# Reading a minibinder interface one swap at a time

The target is a CBS domain protein from Actinomycetes.

Target sequence: MTQRVSEVMTPDPVCVTPDTTLAGTARRMRDHDIGAVLVVDDGQLLGIVTDRDLVVRGLAGELDPATSEVGELTTPAVAVLDVNSPSSHAVRVMRQQRIRRLPVCDETGRPVGIVSLGDLAEHHDPGSALADISAAEPN

Starting minibinder: MIDYRKLYEGEADPYLKAVREIGSKEAIARYEELYKKYYFLVAKMLGKLLAKEEKTEEEKNAIKDHYELLAILRDDYRMVFRVKKAQ

The two are predicted to dock like this:
Amino acid sequence: MTQRVSEVMTPDPVCVTPDTTLAGTARRMRDHDIGAVLVVDDGQLLGIVTDRDLVVRGLAGELDPATSEVGELTTPAVAVLDVNSPSSHAVRVMRQQRIRRLPVCDETGRPVGIVSLGDLAEHHDPGSALADISAAEPN
Amino acid sequence: MIDYRKLYEGEADPYLKAVREIGSKEAIARYEELYKKYYFLVAKMLGKLLAKEEKTEEEKNAIKDHYELLAILRDDYRMVFRVKKAQ
């Protein structure tokens, strides 16, 4: 009944290496109109960095965006989903951990996508956890 | 339940020591491979555990243990990264 994350995720995720500068990372986010990138080494996931991380940990931490590298800010995502995970699993993890994005990997650990709340809202039943999020701030 | 923390520490501790003490480039590279391995194992298991509607006491303890290991992985990786870049 519930679709799989691979059917709704954003495939071919934007990735950077850990030696990419904070400014370079931000430009990748701007150029692709996205709020998170995966940090990878040789095709394997090291973690995730969000635009919030760049502001809160980068700028507020007084790092120089032109020289500081994203490996210093990389955080292991609290969870990774496989391509066959039901989309309801993504919603449940996001609610419990109060996060908006999860990496999706194949069986070998190679990232193949990012699933976001926006992806889930676009392809998911309104009666799910997305309805709960919408109800939290009704007009 | 597999004790990933004990396995990780047994494999990683010699390389982490060499990184801290002498900045060994070989140990940095070896550790980076171990980080990728253990992070994926832990994050995948957390994805499965967190997605369950109801959890046994063993599963709740496993979640806590895996969060602790993620924090260890994060701190160890950042130390290794910092040493690598100081060279």
């Amino acid at each position: 009944m519930t679709q799989r994350v691979s059917e709704v995720m954003t495939p071919d995720p934007v990735c950077v290496t850990p030696d990419t500068t904070l400014a370079g990372t931000a430009r990748r986010m701007r150029d692709h109109d996205i709020g998170a990138v995966l940090v990878v080494d040789d095709g394997q996931l090291l973690g995730i960095v969000t635009d919030r991380d760049l502001v809160v940990r980068g700028l507020a931490g007084e790092l120089d965006p032109a020289t500081s590298e994203v490996g210093e800010l990389t955080t292991p995502a609290v969870a990774v989903l496989d391509v066959n995970s039901p989309s309801s699993h993504a919603v449940r993890v996001m609610r419990q951990q109060r996060i908006r994005r999860l990496p999706v990997c194949d069986e070998t650990g190679r990232p193949v996508g990012i699933v976001s709340l926006g992806d889930l809202a676009e392809h998911h039943d309104p009666g799910s956890a997305l309805a709960d999020i919408s109800a939290a701030e009704p007009n | 339940m597999i004790d990933y923390r004990k396995l990780y520490e047994g494999e990683a501790d010699p390389y982490l020591k060499a990184v801290r003490e002498i900045g060994s480039k070989e140990a940095i590279a070896r550790y980076e491979e171990l980080y990728k391995k253990y992070y994926f194992l832990v994050a995948k298991m957390l994805g499965k555990l967190l997605a369950k509607e109801e959890k046994t006491e063993e599963e709740k303890n496993a979640i806590k243990d895996h969060y602790e290991l993620l924090a260890i992985l994060r701190d160890d990786y950042r130390m290794v990264f910092r040493v690598k870049k100081a060279q």

Every structure and outcome here reflects how a prediction model sees the interface, and none is a lab measurement.

## 1. What does Y35V do in the binder's second helix?

Y35V ranks far worse than the starting design, which remains the reference, the best design so far. Binder Y35 lies against target L46 and hydrogen-bonds to its backbone. Valine, shorter and without a hydroxyl, makes no lasting contact, and binder Y39 and A43 also lose some packing.

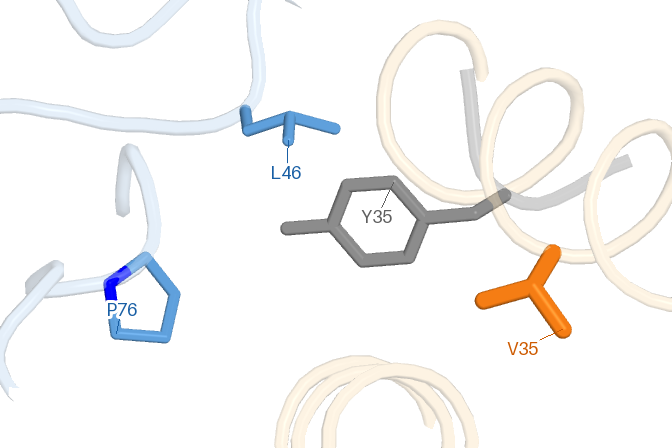
Y35V near target L46 and P76, with the old side chain gray, the new one orange and target residues blue. The close-ups each come from a single predicted structure, whose polar contacts are dashed; the text counts only contacts that most of the models share.

## 2. How does R78V fare in the third helix?

R78V ranks about level with the reference and is not kept. Binder R78 hydrogen-bonds to target T75 and the backbone of E72, L73 and T74, whereas valine only grazes G71 and E72. Arginine also sits near the target's positive R57, so relief from repulsion may offset the lost bonds.

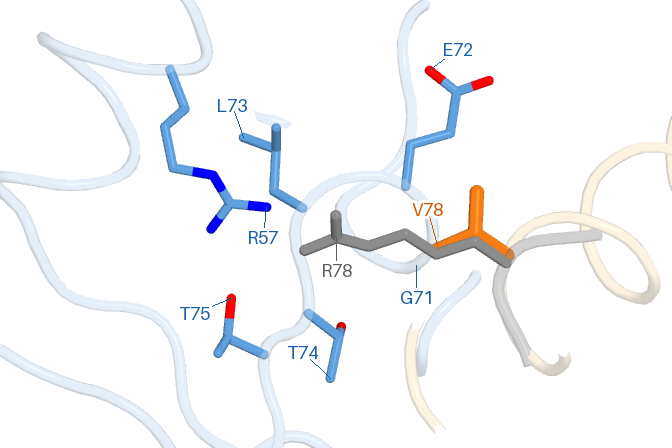
R78V with target R57 and G71 through T75.

## 3. What happens with K85A?

K85A leaves the modelled interface about as good as before, so the reference stands. Near the end of helix 3, binder K85 forms a salt bridge with target E69, which alanine hardly reaches. That charge pair appears dispensable.

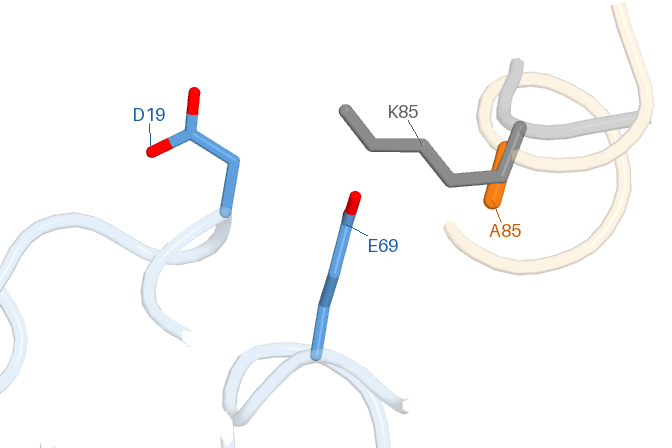
K85A beside target D19 and E69.

## 4. How does Y35W compare?

The Y35W mutant is less likely to bind, by the model, and is set aside. Tryptophan rests against target L46 and P76 but lacks tyrosine's hydrogen bond to the L46 backbone. Alongside the valine result, this suggests that an aromatic ring does part of the job and the hydroxyl adds to it.

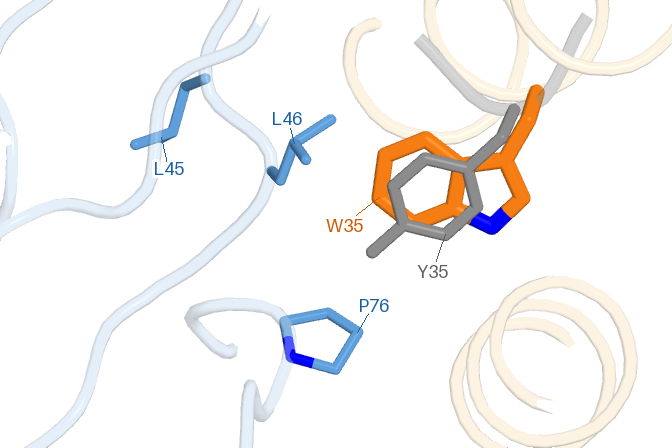
Y35W with target L45, L46 and P76.

## 5. What is the effect of Y67M?

With Y67M the modelled interface improves, and this mutant becomes the reference. Binder Y67, in helix 3, hydrogen-bonds to target Q97, while methionine settles against target V78. A flexible, nonpolar side chain covering that valine may be worth more than a polar bond that must compete with water.

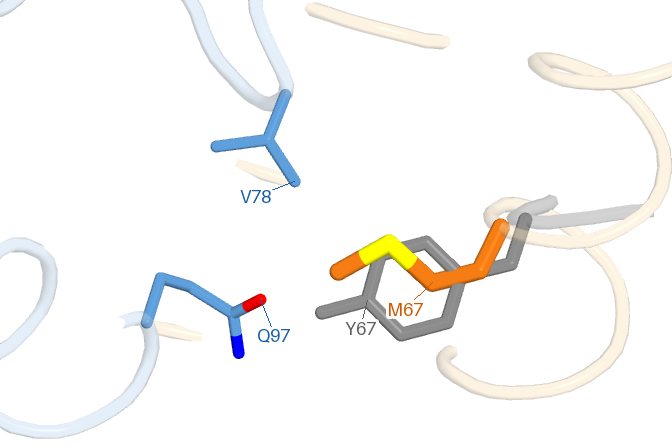
Y67M near target V78 and Q97.

## 6. Where does L50Q rank?

L50Q ranks about the same as the new reference and is not adopted. Binder L50, in helix 2, contacts target V93 and Q97, with a backbone hydrogen bond to Q96. Glutamine lies against the same residues and hydrogen-bonds to Q97 and the V78 backbone. The cost of stripping water from its amide may cancel the benefit.

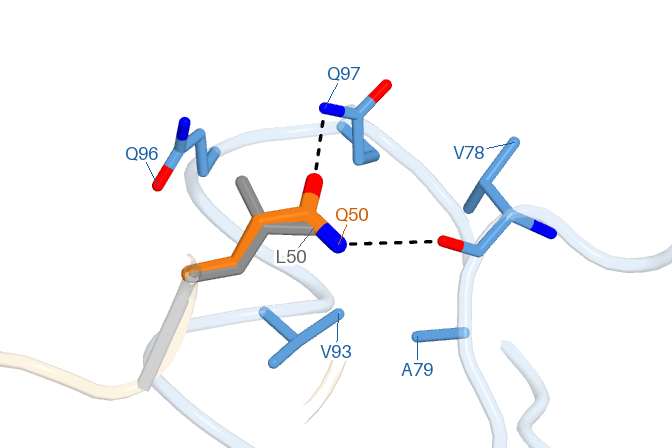
L50Q among target V78, A79, V93, Q96 and Q97.

## 7. What comes of R82V?

R82V makes little difference to the ranking, so arginine stays. Neither side chain at this helix 3 position holds a steady target contact. Nearby, binder R78 gains a salt bridge with target E72 and no longer sits close to R57, but loses its bonds to T74 and T75, apparently an even trade.

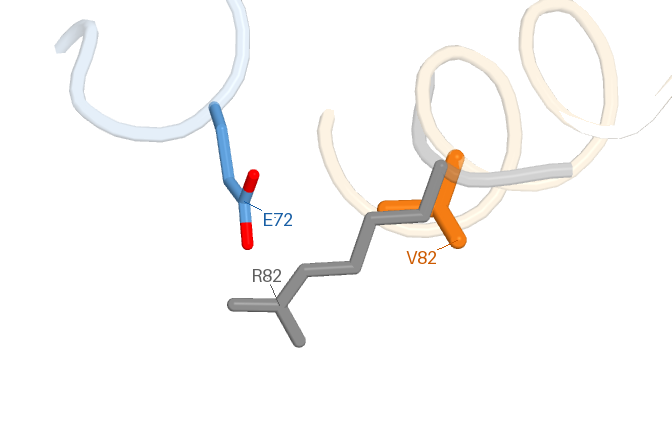
R82V near target E72.

## 8. How does the model judge A43M?

The modelled interface deteriorates sharply with A43M, and the swap is dropped. Binder A43, in helix 2, nestles against target A79 and V80, with a backbone-to-backbone hydrogen bond to V80. Methionine keeps all this and also reaches target L45, so the contacts don't explain the fall. Crowding where the backbones meet is one possibility.

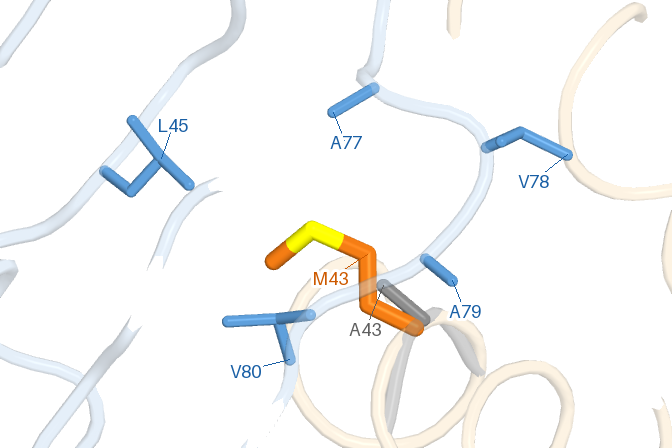
A43M with target L45 and A77 through V80.

## 9. What does K52M do in a binder loop?

K52M is about as likely to bind as the reference, by the model, and is not kept. Binder K52, between helices 2 and 3, only brushes target R92 and Q96, and methionine only brushes Q96. There seems to be little here to gain or lose.

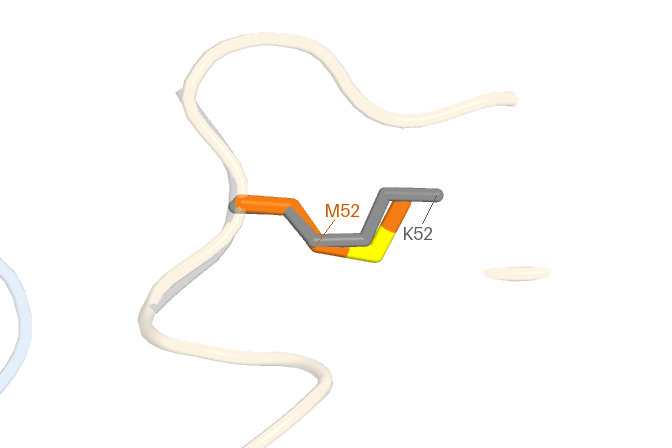
Close-up of K52M on the binder.

## 10. How does R78I fare?

R78I ranks far worse, leaving the reference in place. Isoleucine touches target G71 but gives up arginine's hydrogen bonds to E72 through T75. Farther off, binder Y35 shifts its hydrogen bond from the target's L46 backbone to that of L45, and binder K36 loses its salt bridge with target D41. Since valine is tolerated here in the starting design, this wider rearrangement may matter more than losing arginine's bonds.

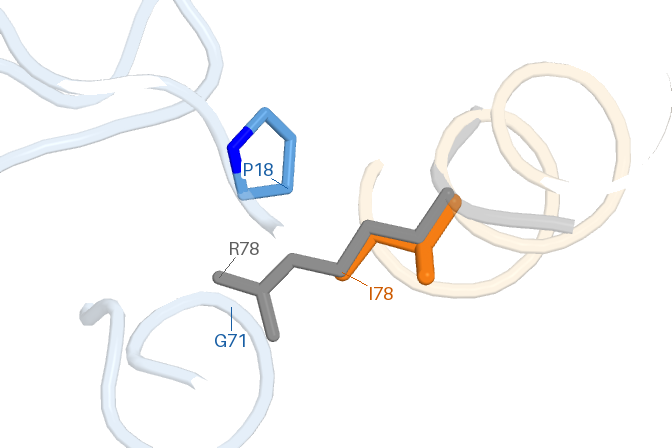
R78I near target P18 and G71, with the old binder laid onto the new pose.

## 11. What follows from F40V?

F40V makes binding less likely, by the model, so phenylalanine stays. From helix 2, binder F40 spreads across target V80 and the loop residues E107, T108 and G109. Valine merely skims L45 and G109. Binder K44 picks up contacts, including a salt bridge with target D82, but these apparently cannot replace the ring's broad surface.

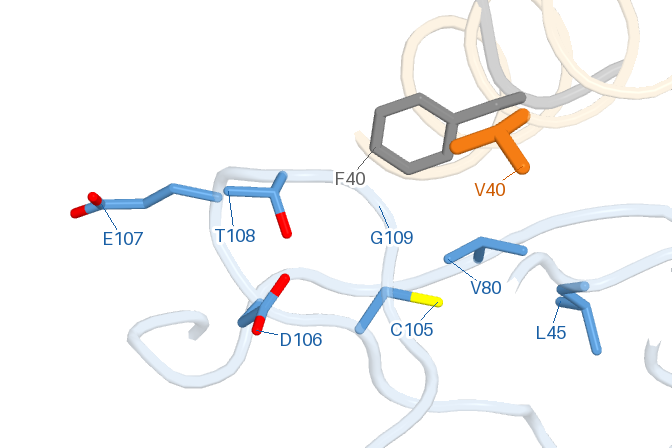
F40V with target L45, V80 and C105 through G109.

## 12. Where does T56S land?

The ranking holds roughly steady with T56S, and the reference is unchanged. The swap removes a methyl group from a binder loop, where neither threonine nor serine consistently meets the target.

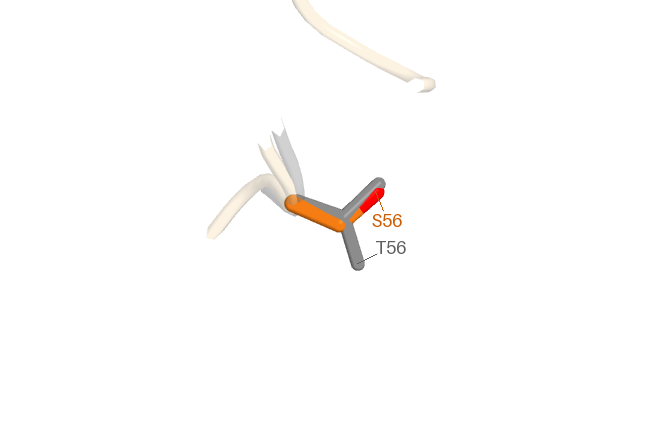
Close-up of T56S on the binder.

## 13. What does Y35V do alongside M67?

Y35V ranks far worse in this background too and is discarded. The packing and backbone hydrogen bond at target L46 vanish again. This time binder F40 also loses target V80, E107 and T108 while gaining C105, suggesting that tyrosine helps seat the rest of helix 2.

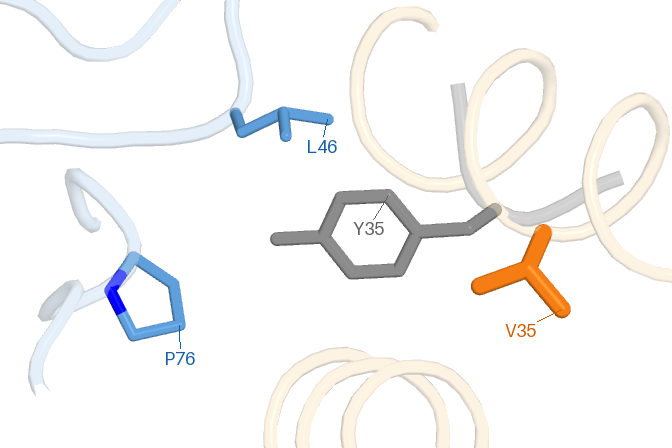
Y35V beside target L46 and P76.

## 14. How does L50M compare?

L50M roughly ties with the reference and is not carried forward. Methionine keeps leucine's packing against target V93 and Q97 and extends it to V78 and Q96. However, the backbone hydrogen bond to Q96 goes, as does binder E53's salt bridge with target R92. With glutamine also tolerated, position 50 looks permissive.

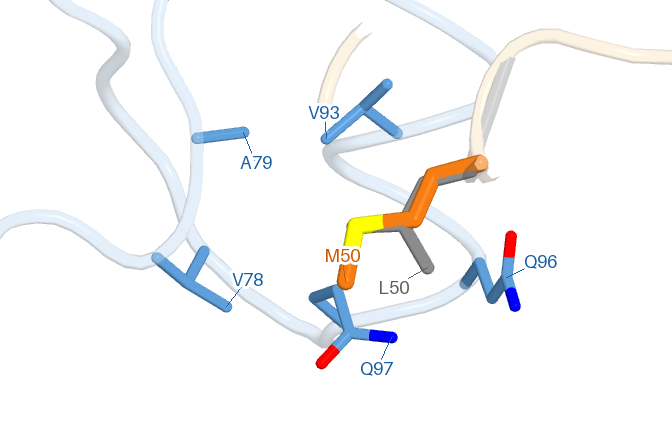
L50M among target V78, A79, V93, Q96 and Q97.

## 15. What happens with the binder swap L46N?

L46N ranks better and joins Y67M in the reference. The binder's L46, in helix 2, makes only glancing contact with target V78 and A79. Asparagine hydrogen-bonds to the V78 backbone, plausibly satisfying a polar group that leucine cannot. A new salt bridge between binder R82 and target E72 may contribute, as may added packing of binder K36 against target D41.

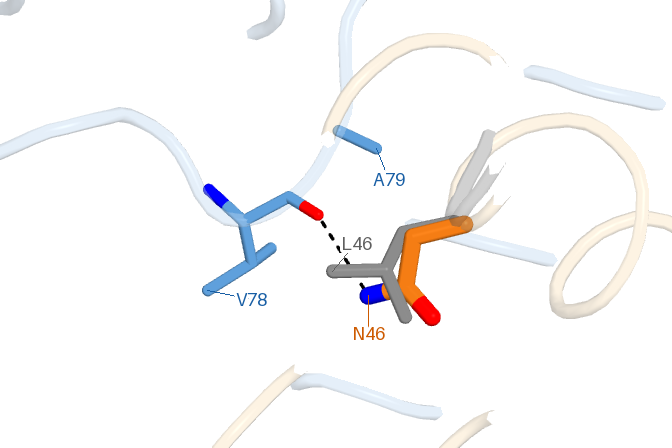
L46N beside target V78 and A79.

## 16. What is the effect of A43F?

The modelled interface deteriorates with A43F, so alanine stays. Phenylalanine contacts target L45 and V80, but loses A79 and the backbone-to-backbone bond with V80. Both larger residues tried here rank below alanine, which suggests that this close approach has little spare room.

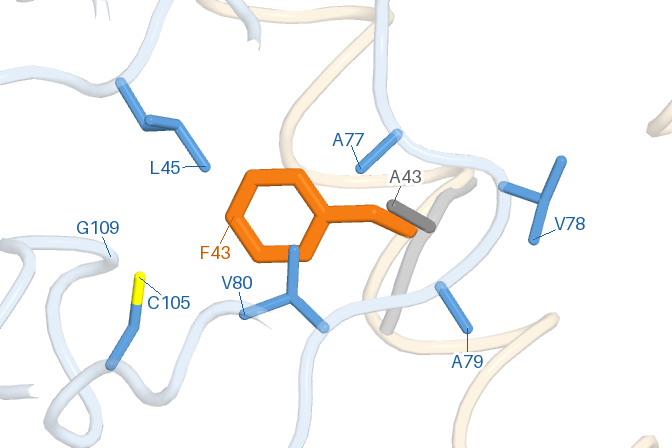
A43F with target L45, A77 through V80, C105 and G109.

## 17. What does D13N do in the first helix?

D13N leaves the ranking essentially unchanged and is not adopted. It removes a negative charge at a binder position with no stable target contact before or after. The salt bridge between binder R82 and target E72 disappears as well, hinting that it adds little.

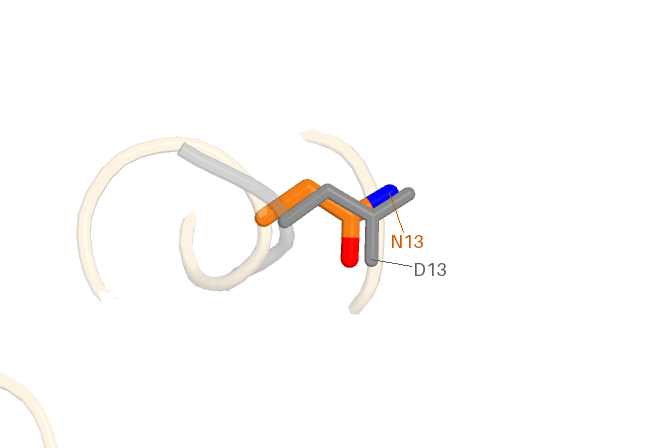
Close-up of D13N on the binder.

## 18. How does the model judge Y77F?

By the model, Y77F is about as likely to bind as the reference, which stands. In helix 3, either ring leans against target L46, so this tyrosine's hydroxyl seems unnecessary.

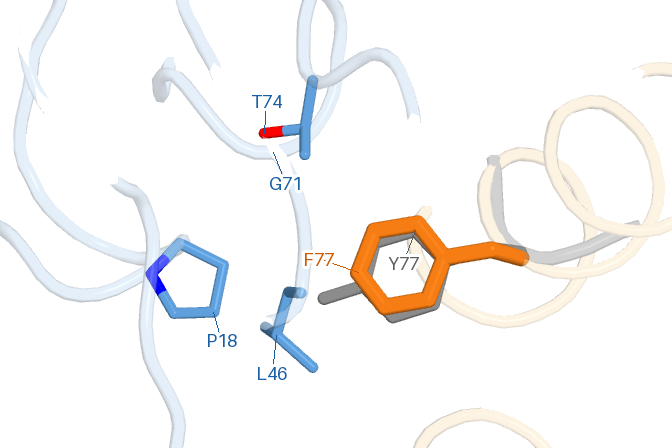
Y77F with target P18, L46, G71 and T74.

## What does this target want from a binder?

The best design carries L46N/Y67M. It ranks far better than the start, and its interface is predicted with confidence.

Final sequence: MIDYRKLYEGEADPYLKAVREIGSKEAIARYEELYKKYYFLVAKMNGKLLAKEEKTEEEKNAIKDHMELLAILRDDYRMVFRVKKAQ

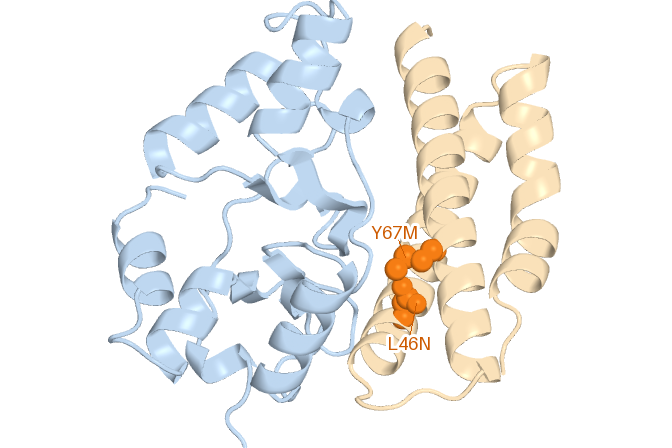
The final complex, with the target pale blue, the binder pale orange and the L46N/Y67M side chains as orange spheres.

The predictions favor a binder whose second helix combines close packing with hydrogen bonds to the target's backbone. That means tyrosine at 35 for target L46, a broad ring at 40 for the E107 to G109 loop, a small alanine at 43 against V80, and asparagine at 46 for the V78 backbone. In helix 3, they favor nonpolar methionine at 67 against target V78.

Binder K36, Y39, L70 and F81 also line the interface, though no swap tests them. There is latitude at binder positions 50, 52, 82 and 85, and either ring tried suits 77.

The predictions argue against replacing binder Y35, shrinking F40 to valine or enlarging A43. At binder position 78 they disfavor isoleucine, even though valine is tolerated in the starting design.